# Nanobody design against a DUF1934 protein

The target is a DUF1934 domain-containing protein from Prevotellamassilia.

Target sequence: MKKIKIESSLLTHTEHGEERIENQTEGHCEVGEHGVRLTFDELEENRHTVWVIADGLAECRRSGDVTSRFVFVPQRMLEAPYVIHGQTLPMQLYTHALSLKLSPKGGRCEIRYTLLQGGQAVADNHLELRFTFL

Starting nanobody, numbered sequentially along the chain: QVQLAESGGGLVQPGGSLRLSCSASGGLSGINSVGWYRQAPGKQRELVASILLYGEPTTNYADSVKGRFTISRDNVEKRVYLEMNNLKPEDTAVYYCNALRYLREYWGQGTQVTVSS

A model of the two together, with the target as the first chain:
């Protein structure tokens, strides 16, 4: 398990236009035979996030102030329940593309997906997640 | 970028009532859920009430306010309200609106509620 710097950039397009959200934090990485497991905290340790990323599959679990499980499989629409404010939002996501590129210094994951609510597309998202060994 | 604005706070006697209002720039479009939080001096911020704005509206309340507080939405004025009845000194706090829009959180600046003789 190695210490890492994690940088994220989300480009989101909705009926209200485009917005780019960028974040940076530190965490840990376990490199496996077929992918990586990234762990980090946010919001002064009020949110714990775990990414498991392999070729053709990514999963993001959050716990703490929210609870969610996003599973990204290219060309699949999957349920993505999101618990906040003590209540569950029945969301879905459709993954258009997923890539993971690893190097001796870290890695980069890109995910393009559509976020849906009640089966209706509400956002088109392009997430870039970059991690660097410290 | 969504900007949230709270209003309706103030000074009230025990047993009195206030109605807080939360509005968002651009109205309620795209907002999944709204939660009201409060923070008293020296205490952690706590969820007081919440409402889902997707589908059938459902509500949630902290035990300490059940039966006294009501959260609702007004589609005409495009606001979420927290109606607070039978107020007690322990309800004194800064009240914050938190909105989730397209799974992104936004916080208001807060409005002071003081319940005192």
């Amino acid at each position: 398990m190695k210490k890492i710097k994690i940088e994220s950039s989300l480009l989101t397009h909705t009926e209200h236009g485009e917005e780019r959200i960028e974040n940076q934090t530190e965490g840990h990485c376990e490199v496996g035979e077929h992918g990586v497991r990234l762990t980090f905290d946010e919001l002064e340790e009020n949110r714990h996030t775990v990414w498991v990323i392999a070729d053709g599959l990514a999963e993001c679990r959050r716990s703490g102030d929210v609870t969610s499980r996003f599973v990204f499989v290219p060309q699949r629409m999957l349920e993505a329940p999101y618990v906040i404010h003590g209540q569950t939002l029945p969301m879905q996501l459709y993954t258009h593309a997923l890539s993971l590129k690893l190097s001796p210094k870290g890695g980069r994951c890109e995910i393009r997906y559509t976020l849906l609510q009640g089966g209706q597309a509400v956002a088109d998202n392009h997430l870039e997640l970059r991690f660097t060994f410290l | 970028q969504v900007q949230l604005a709270e209003s309706g706070g103030g000074l009230v006697q025990p047993g009195g009532s206030l109605r807080l209002s939360c509005s968002a720039s651009g109205g309620l479009s795209g907002i999944n859920s709204v939660g009201w939080y409060r923070q008293a001096p020296g205490k952690q911020r706590e969820l007081v009430a919440s409402i889902l704005l997707y589908g059938e509206p459902t509500t949630n309340y902290a035990d300490s306010v059940k039966g006294r507080f009501t959260i609702s939405r007004d589609n005409v004025e495009k606001r979420v309200y927290l109606e607070m009845n039978n107020l007690k000194p322990e309800d004194t706090a800064v009240y914050y609106c938190n909105a989730l829009r397209y799974l992104r959180e936004y916080w208001g600046q807060g409005t002071q509620v003081t319940v005192s003789s």

All structures and binding effects described here are computed, not measured.

## 1. E105D

In the binder's CDR3, Glu105 forms a salt bridge with target Arg47 and touches Ile84, but lies near the like-charged Asp65. What does a shorter acid do?

Result: E105D is predicted to strengthen binding, and the mutant becomes the working design. Asp105 keeps the salt bridge and the Ile84 contact while sitting farther from Asp65 in this model, which may ease repulsion.

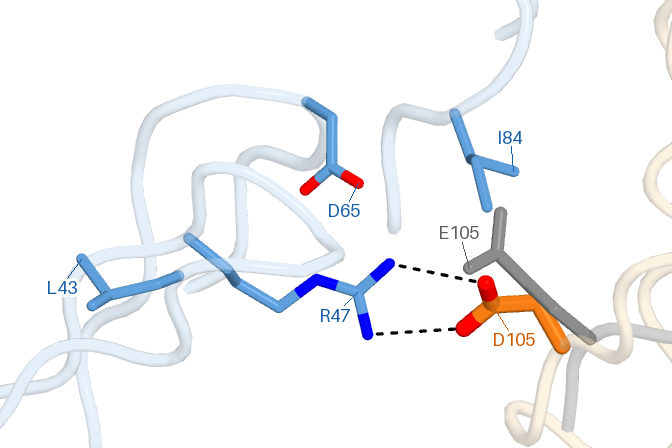
E105D, with the old side chain in gray, the new one in orange, and target Leu43, Arg47, Asp65 and Ile84 in blue. Dashes in these pictures mark polar contacts in a single prediction; the discussion ignores those that don't recur across predictions.

## 2. L52F

Binder Leu52, in CDR2, rests against target Gln87 and Leu89. How does an aromatic ring fare here?

Result: The mutant scores level with the working design, so Leu52 stays. Phe52 keeps both partners and reaches target Thr88, but binder Leu100 loses touch with target Leu89. The gains and losses may cancel.

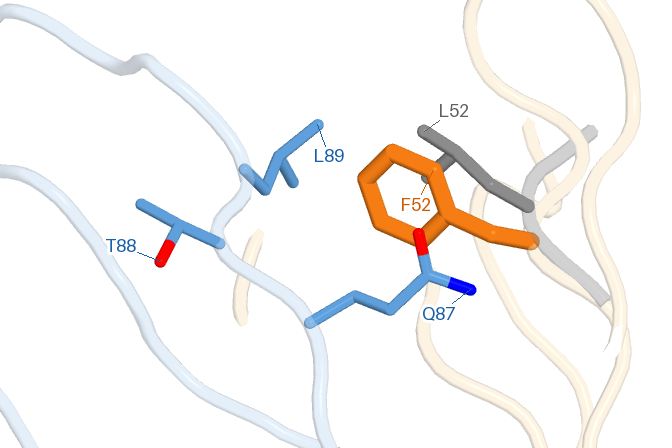
L52F beside target Gln87, Thr88 and Leu89.

## 3. G30K/Y106F

Binder Gly30, in CDR1, only grazes target His16, and binder Tyr106, in CDR3, only grazes Glu19. What follows from adding a lysine and removing the tyrosine's hydroxyl?

Result: The pair underperforms in silico and is dropped. Lys30 lies against His16, while Phe106 has no lasting contact. Hydrogen bonds from binder Tyr102 to His16 and from the binder's Gln1 to Glu19 disappear. Those losses may matter, but neither mutation can be singled out.

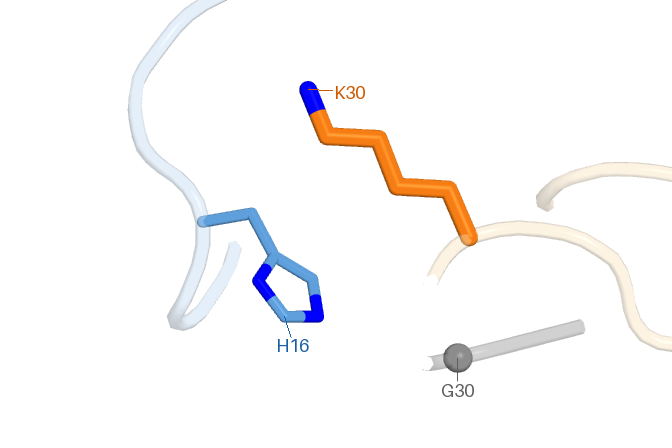
G30K next to target His16.

## 4. L52I

Binder Leu52 contacts target Gln87 and Leu89. Does its isomer isoleucine behave differently?

Result: L52I is expected to reduce affinity, and leucine is retained. Ile52 touches the same residues, so the contacts offer little explanation. Branching close to the backbone may suit this position less well than the shapes of leucine and phenylalanine.

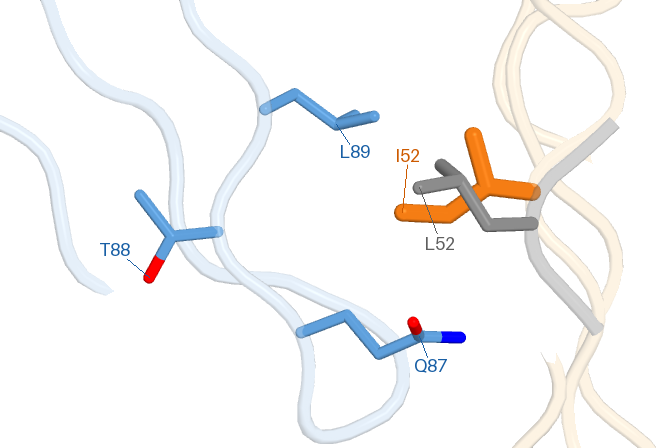
L52I with target Gln87, Thr88 and Leu89.

## 5. L100P

Binder Leu100, in CDR3, sits against target Tyr82, Ile84 and Leu89. What happens with proline in its place?

Result: The mutant scores far below the working design and is discarded. The nanobody settles into a different position, with Pro100 touching Ile84 and His85 instead, and binder Asn32 loses its hydrogen bond to target Gln117. Proline restricts the backbone and lacks an amide hydrogen, so it probably distorts the loop as well as covering less hydrophobic surface.

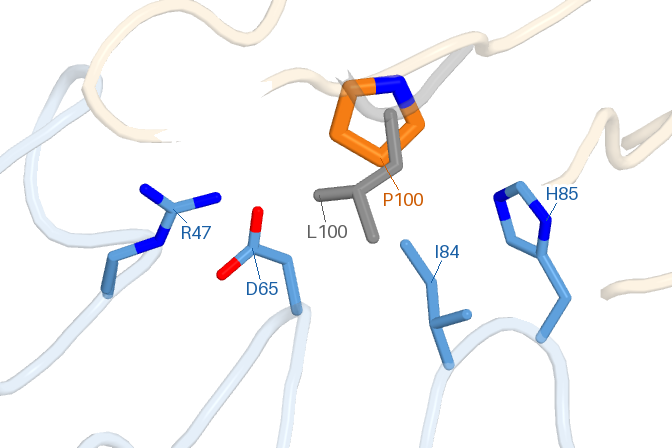
L100P near target Arg47, Asp65, Ile84 and His85, with the old binder superimposed on the new pose.

## 6. L52F/L100F

Binder Leu52 touches target Gln87 and Leu89, while binder Leu100 touches Tyr82, Ile84 and Leu89. What if both become phenylalanine?

Result: The double mutant outperforms the working design in silico and replaces it. Phe52 adds Ile84 to its partners, and Phe100 meets target Val66, Ile84 and His85. The rings plausibly cover the area around Ile84 well enough to offset several lost hydrogen bonds. Since L52F alone is neutral, the gain seems to need Phe100, though it may depend on the pairing.

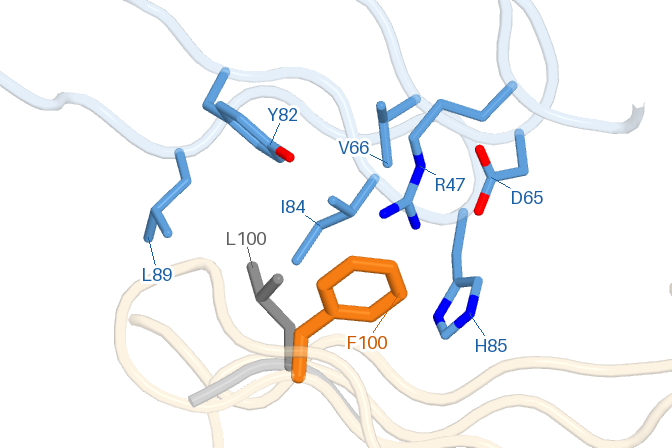
L100F among target Val66, Tyr82, Ile84, His85 and Leu89.

## 7. Y102V

In CDR3, binder Tyr102 lies against target Thr14, His16 and Val122 and hydrogen-bonds to Glu15. How does the smaller valine compare?

Result: Y102V is predicted to weaken binding sharply, so tyrosine stays. Val102 makes only glancing contact with target Thr14, Met91, Leu115, Val122 and Ala123. It appears too short to span the surface the ring covers, and its side chain cannot form a hydrogen bond.

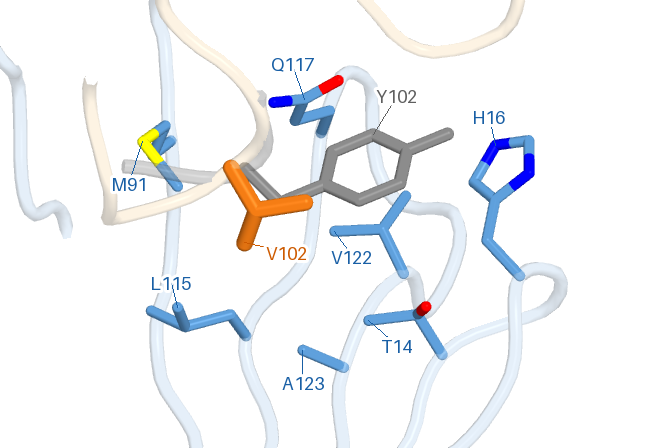
Y102V with target Thr14, His16, Met91, Leu115, Val122 and Ala123.

## 8. L103M

Binder Leu103, also in CDR3, occupies a hydrophobic patch formed by target Phe70, Tyr82, Met91 and Leu115. What is the effect of a more flexible methionine?

Result: Affinity is expected to stay about the same, and the working design is unchanged. Met103 reaches the same residues, suggesting that the patch accepts more than one nonpolar shape.

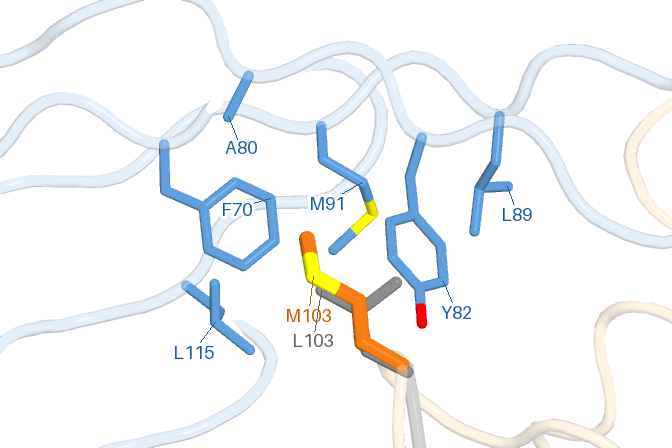
L103M against target Phe70, Tyr82, Met91 and Leu115.

## 9. F52N

Binder Phe52 now contacts target Ile84, Gln87 and Leu89. How does a small polar amide do here?

Result: F52N underperforms badly in silico and is not kept. Asn52 holds on to Gln87 alone, and binder Ser33 also loses Ile84. Every nonpolar residue tried here reaches Leu89, so giving up hydrophobic contact is the likely cost.

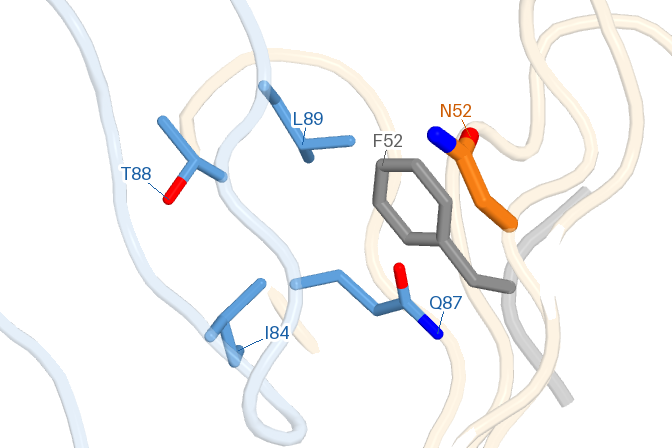
F52N beside target Ile84, Gln87, Thr88 and Leu89.

## 10. S29G/F100N

Binder Ser29, in CDR1, brushes target His16, and binder Phe100 touches Val66, Ile84 and His85. What comes of glycine at the former and asparagine at the latter?

Result: This combination is expected to reduce affinity and is set aside. Gly29 still only brushes His16, while Asn100 retains just Ile84. Losing the ring is a plausible cause, although added flexibility from glycine cannot be ruled out.

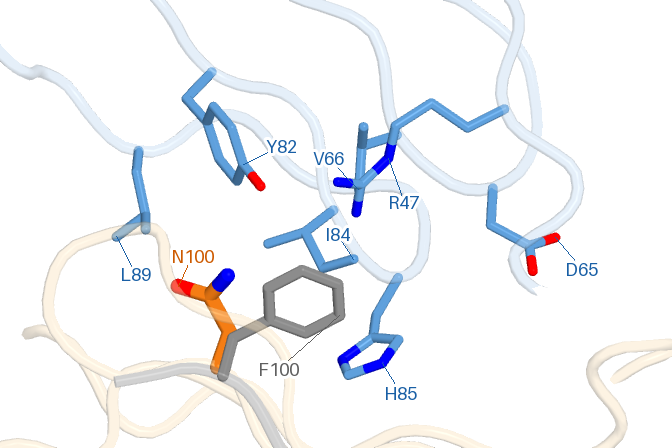
F100N near target Val66, Tyr82, Ile84 and His85.

## 11. D105M

Binder Asp105 pairs with target Arg47 and, in the current model, also lies near Asp65. What does an uncharged methionine do between these opposite charges?

Result: Binding is predicted to weaken greatly, so Asp105 remains. Met105 rests against target Glu45 and Asp65, but the salt bridge is gone, as is a hydrogen bond from neighboring binder Tyr106 to target Glu19. The attraction to Arg47 seems to outweigh any repulsion from Asp65.

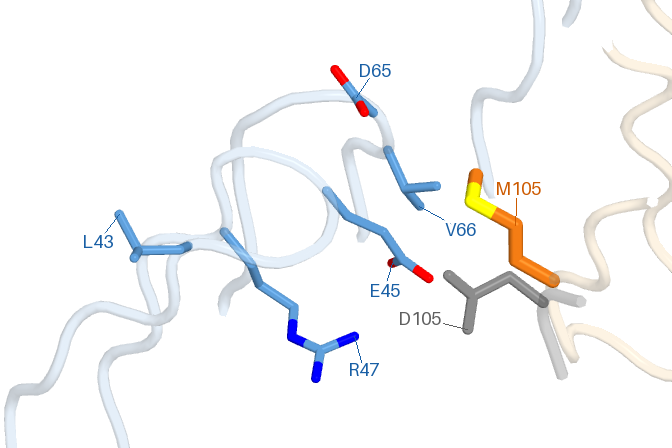
D105M among target Glu45, Arg47, Asp65 and Val66.

## 12. R101N

Binder Arg101, in CDR3, leans on target His16. How does the shorter, neutral asparagine fare?

Result: The mutant scores far below the working design and is dropped. Asn101 finds no stable partner, the nanobody moves on the target, and binder Asn32 and Tyr54 both lose target Leu89. Arginine's long side chain may help hold the whole binder in position.

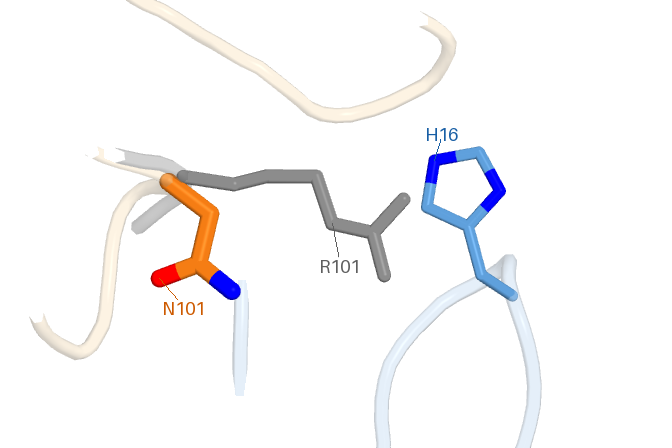
R101N next to target His16.

## 13. L103V

Binder Leu103 contacts target Phe70, Tyr82, Met91 and Leu115. What happens when it shrinks to valine?

Result: L103V is expected to enhance affinity and joins the working design. Val103 keeps only Tyr82 and Met91, so the contacts do not explain the gain. A compact, less flexible side chain might suit the loop's conformation better than leucine or methionine.

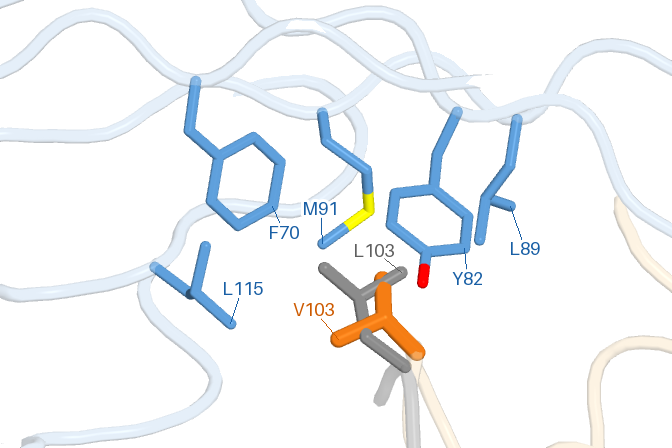
L103V with target Phe70, Tyr82, Met91 and Leu115.

## 14. G30A/R104S

Binder Gly30 grazes target His16, while binder Arg104, in CDR3, forms a salt bridge with Glu19 and lies along Ile21. What do alanine and serine, respectively, change?

Result: Together they are predicted to weaken binding substantially, and neither is carried forward. Ala30 gains contact with His16, but Ser104 loses the salt bridge and scarcely reaches Ile21. Removing arginine is the likelier cause, yet both mutants that replace Gly30 underperform, so that change may contribute.

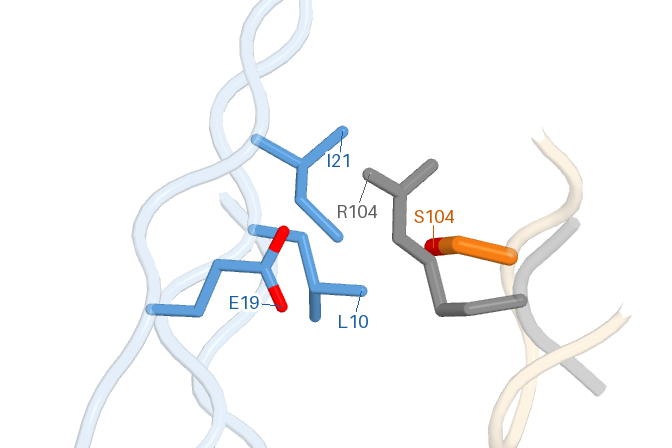
R104S near target Leu10, Glu19 and Ile21.

## 15. S50R/T58E

In CDR2, binder Ser50 touches target His85, and binder Thr58 has only faint contact with Gln87. How does the interface respond to a charge at each position?

Result: The pair scores below the working design, which stays as it is. Arg50 touches His85 and hydrogen-bonds to it, while Glu58 has no consistent partner. Binder Ser33 and Tyr37 lose their hold on His85, so arginine may crowd that site, though the two mutations are not tested separately.

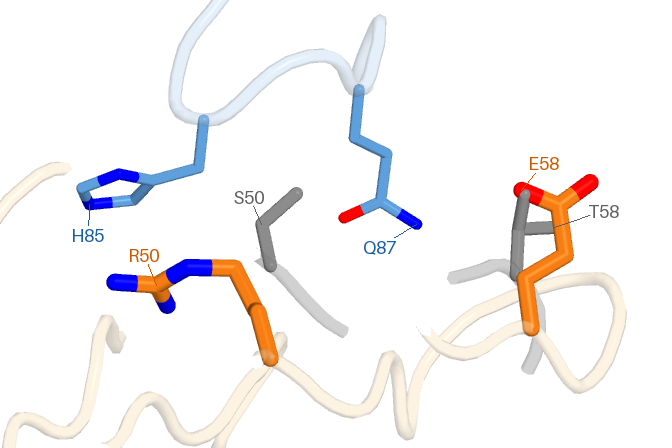
S50R/T58E with target His85 and Gln87.

## 16. Y102R

Binder Tyr102 covers target Thr14, His16 and Val122, and its hydrogen bond now goes to His16. What does arginine do here, near the target's acidic Glu15?

Result: Y102R is expected to reduce affinity markedly, and tyrosine is kept. Arg102 forms a salt bridge with Glu15 and retains Val122, but loses Thr14 and His16. Taken with Y102V, this suggests that the ring's broad contact is worth more than a new charge pair.

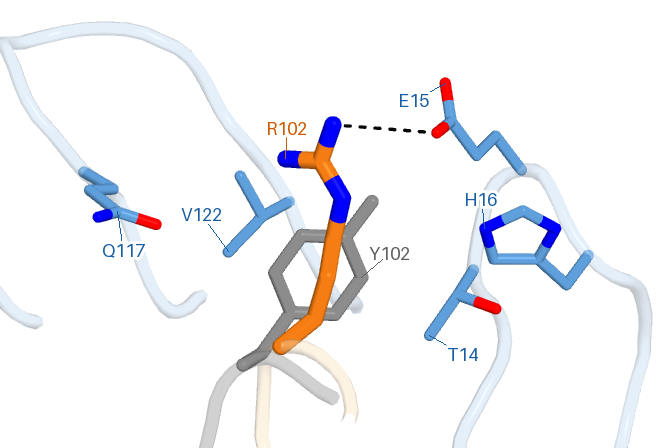
Y102R among target Thr14, Glu15, His16 and Val122.

## What the target wants from a binder

The best design carries L52F/L100F/L103V/E105D. It scores far above the starting nanobody, and its interface is predicted with confidence.

Final sequence: QVQLAESGGGLVQPGGSLRLSCSASGGLSGINSVGWYRQAPGKQRELVASIFLYGEPTTNYADSVKGRFTISRDNVEKRVYLEMNNLKPEDTAVYYCNAFRYVRDYWGQGTQVTVSS

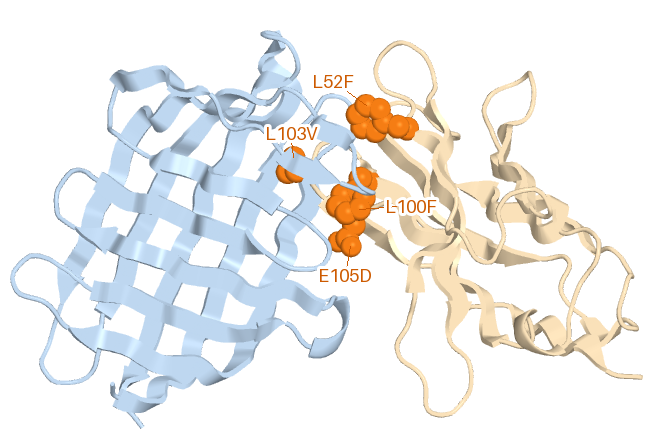
The final complex, with the target in pale blue, the binder in pale orange and the side chains that differ from the start as orange spheres.

The predictions favor nonpolar cover around target Ile84 and Leu89, best supplied here by phenylalanines at binder positions 52 and 100 together. Binder position 102 favors tyrosine against target Thr14, His16 and Val122. At binder position 103, a compact valine against target Tyr82 and Met91 does better than longer side chains that make more contacts.

The models also favor a short acid at binder position 105 facing target Arg47, and arginine at 101 against target His16. Binder Arg104, paired with target Glu19, and the small Ser50 beside target His85 look worth keeping, although that evidence comes from double mutants.

The predictions argue against proline at binder position 100, isoleucine or asparagine at 52, and removing the charge at 105. They also discourage trading the ring at 102 for a smaller or charged side chain, even when the trade adds a salt bridge.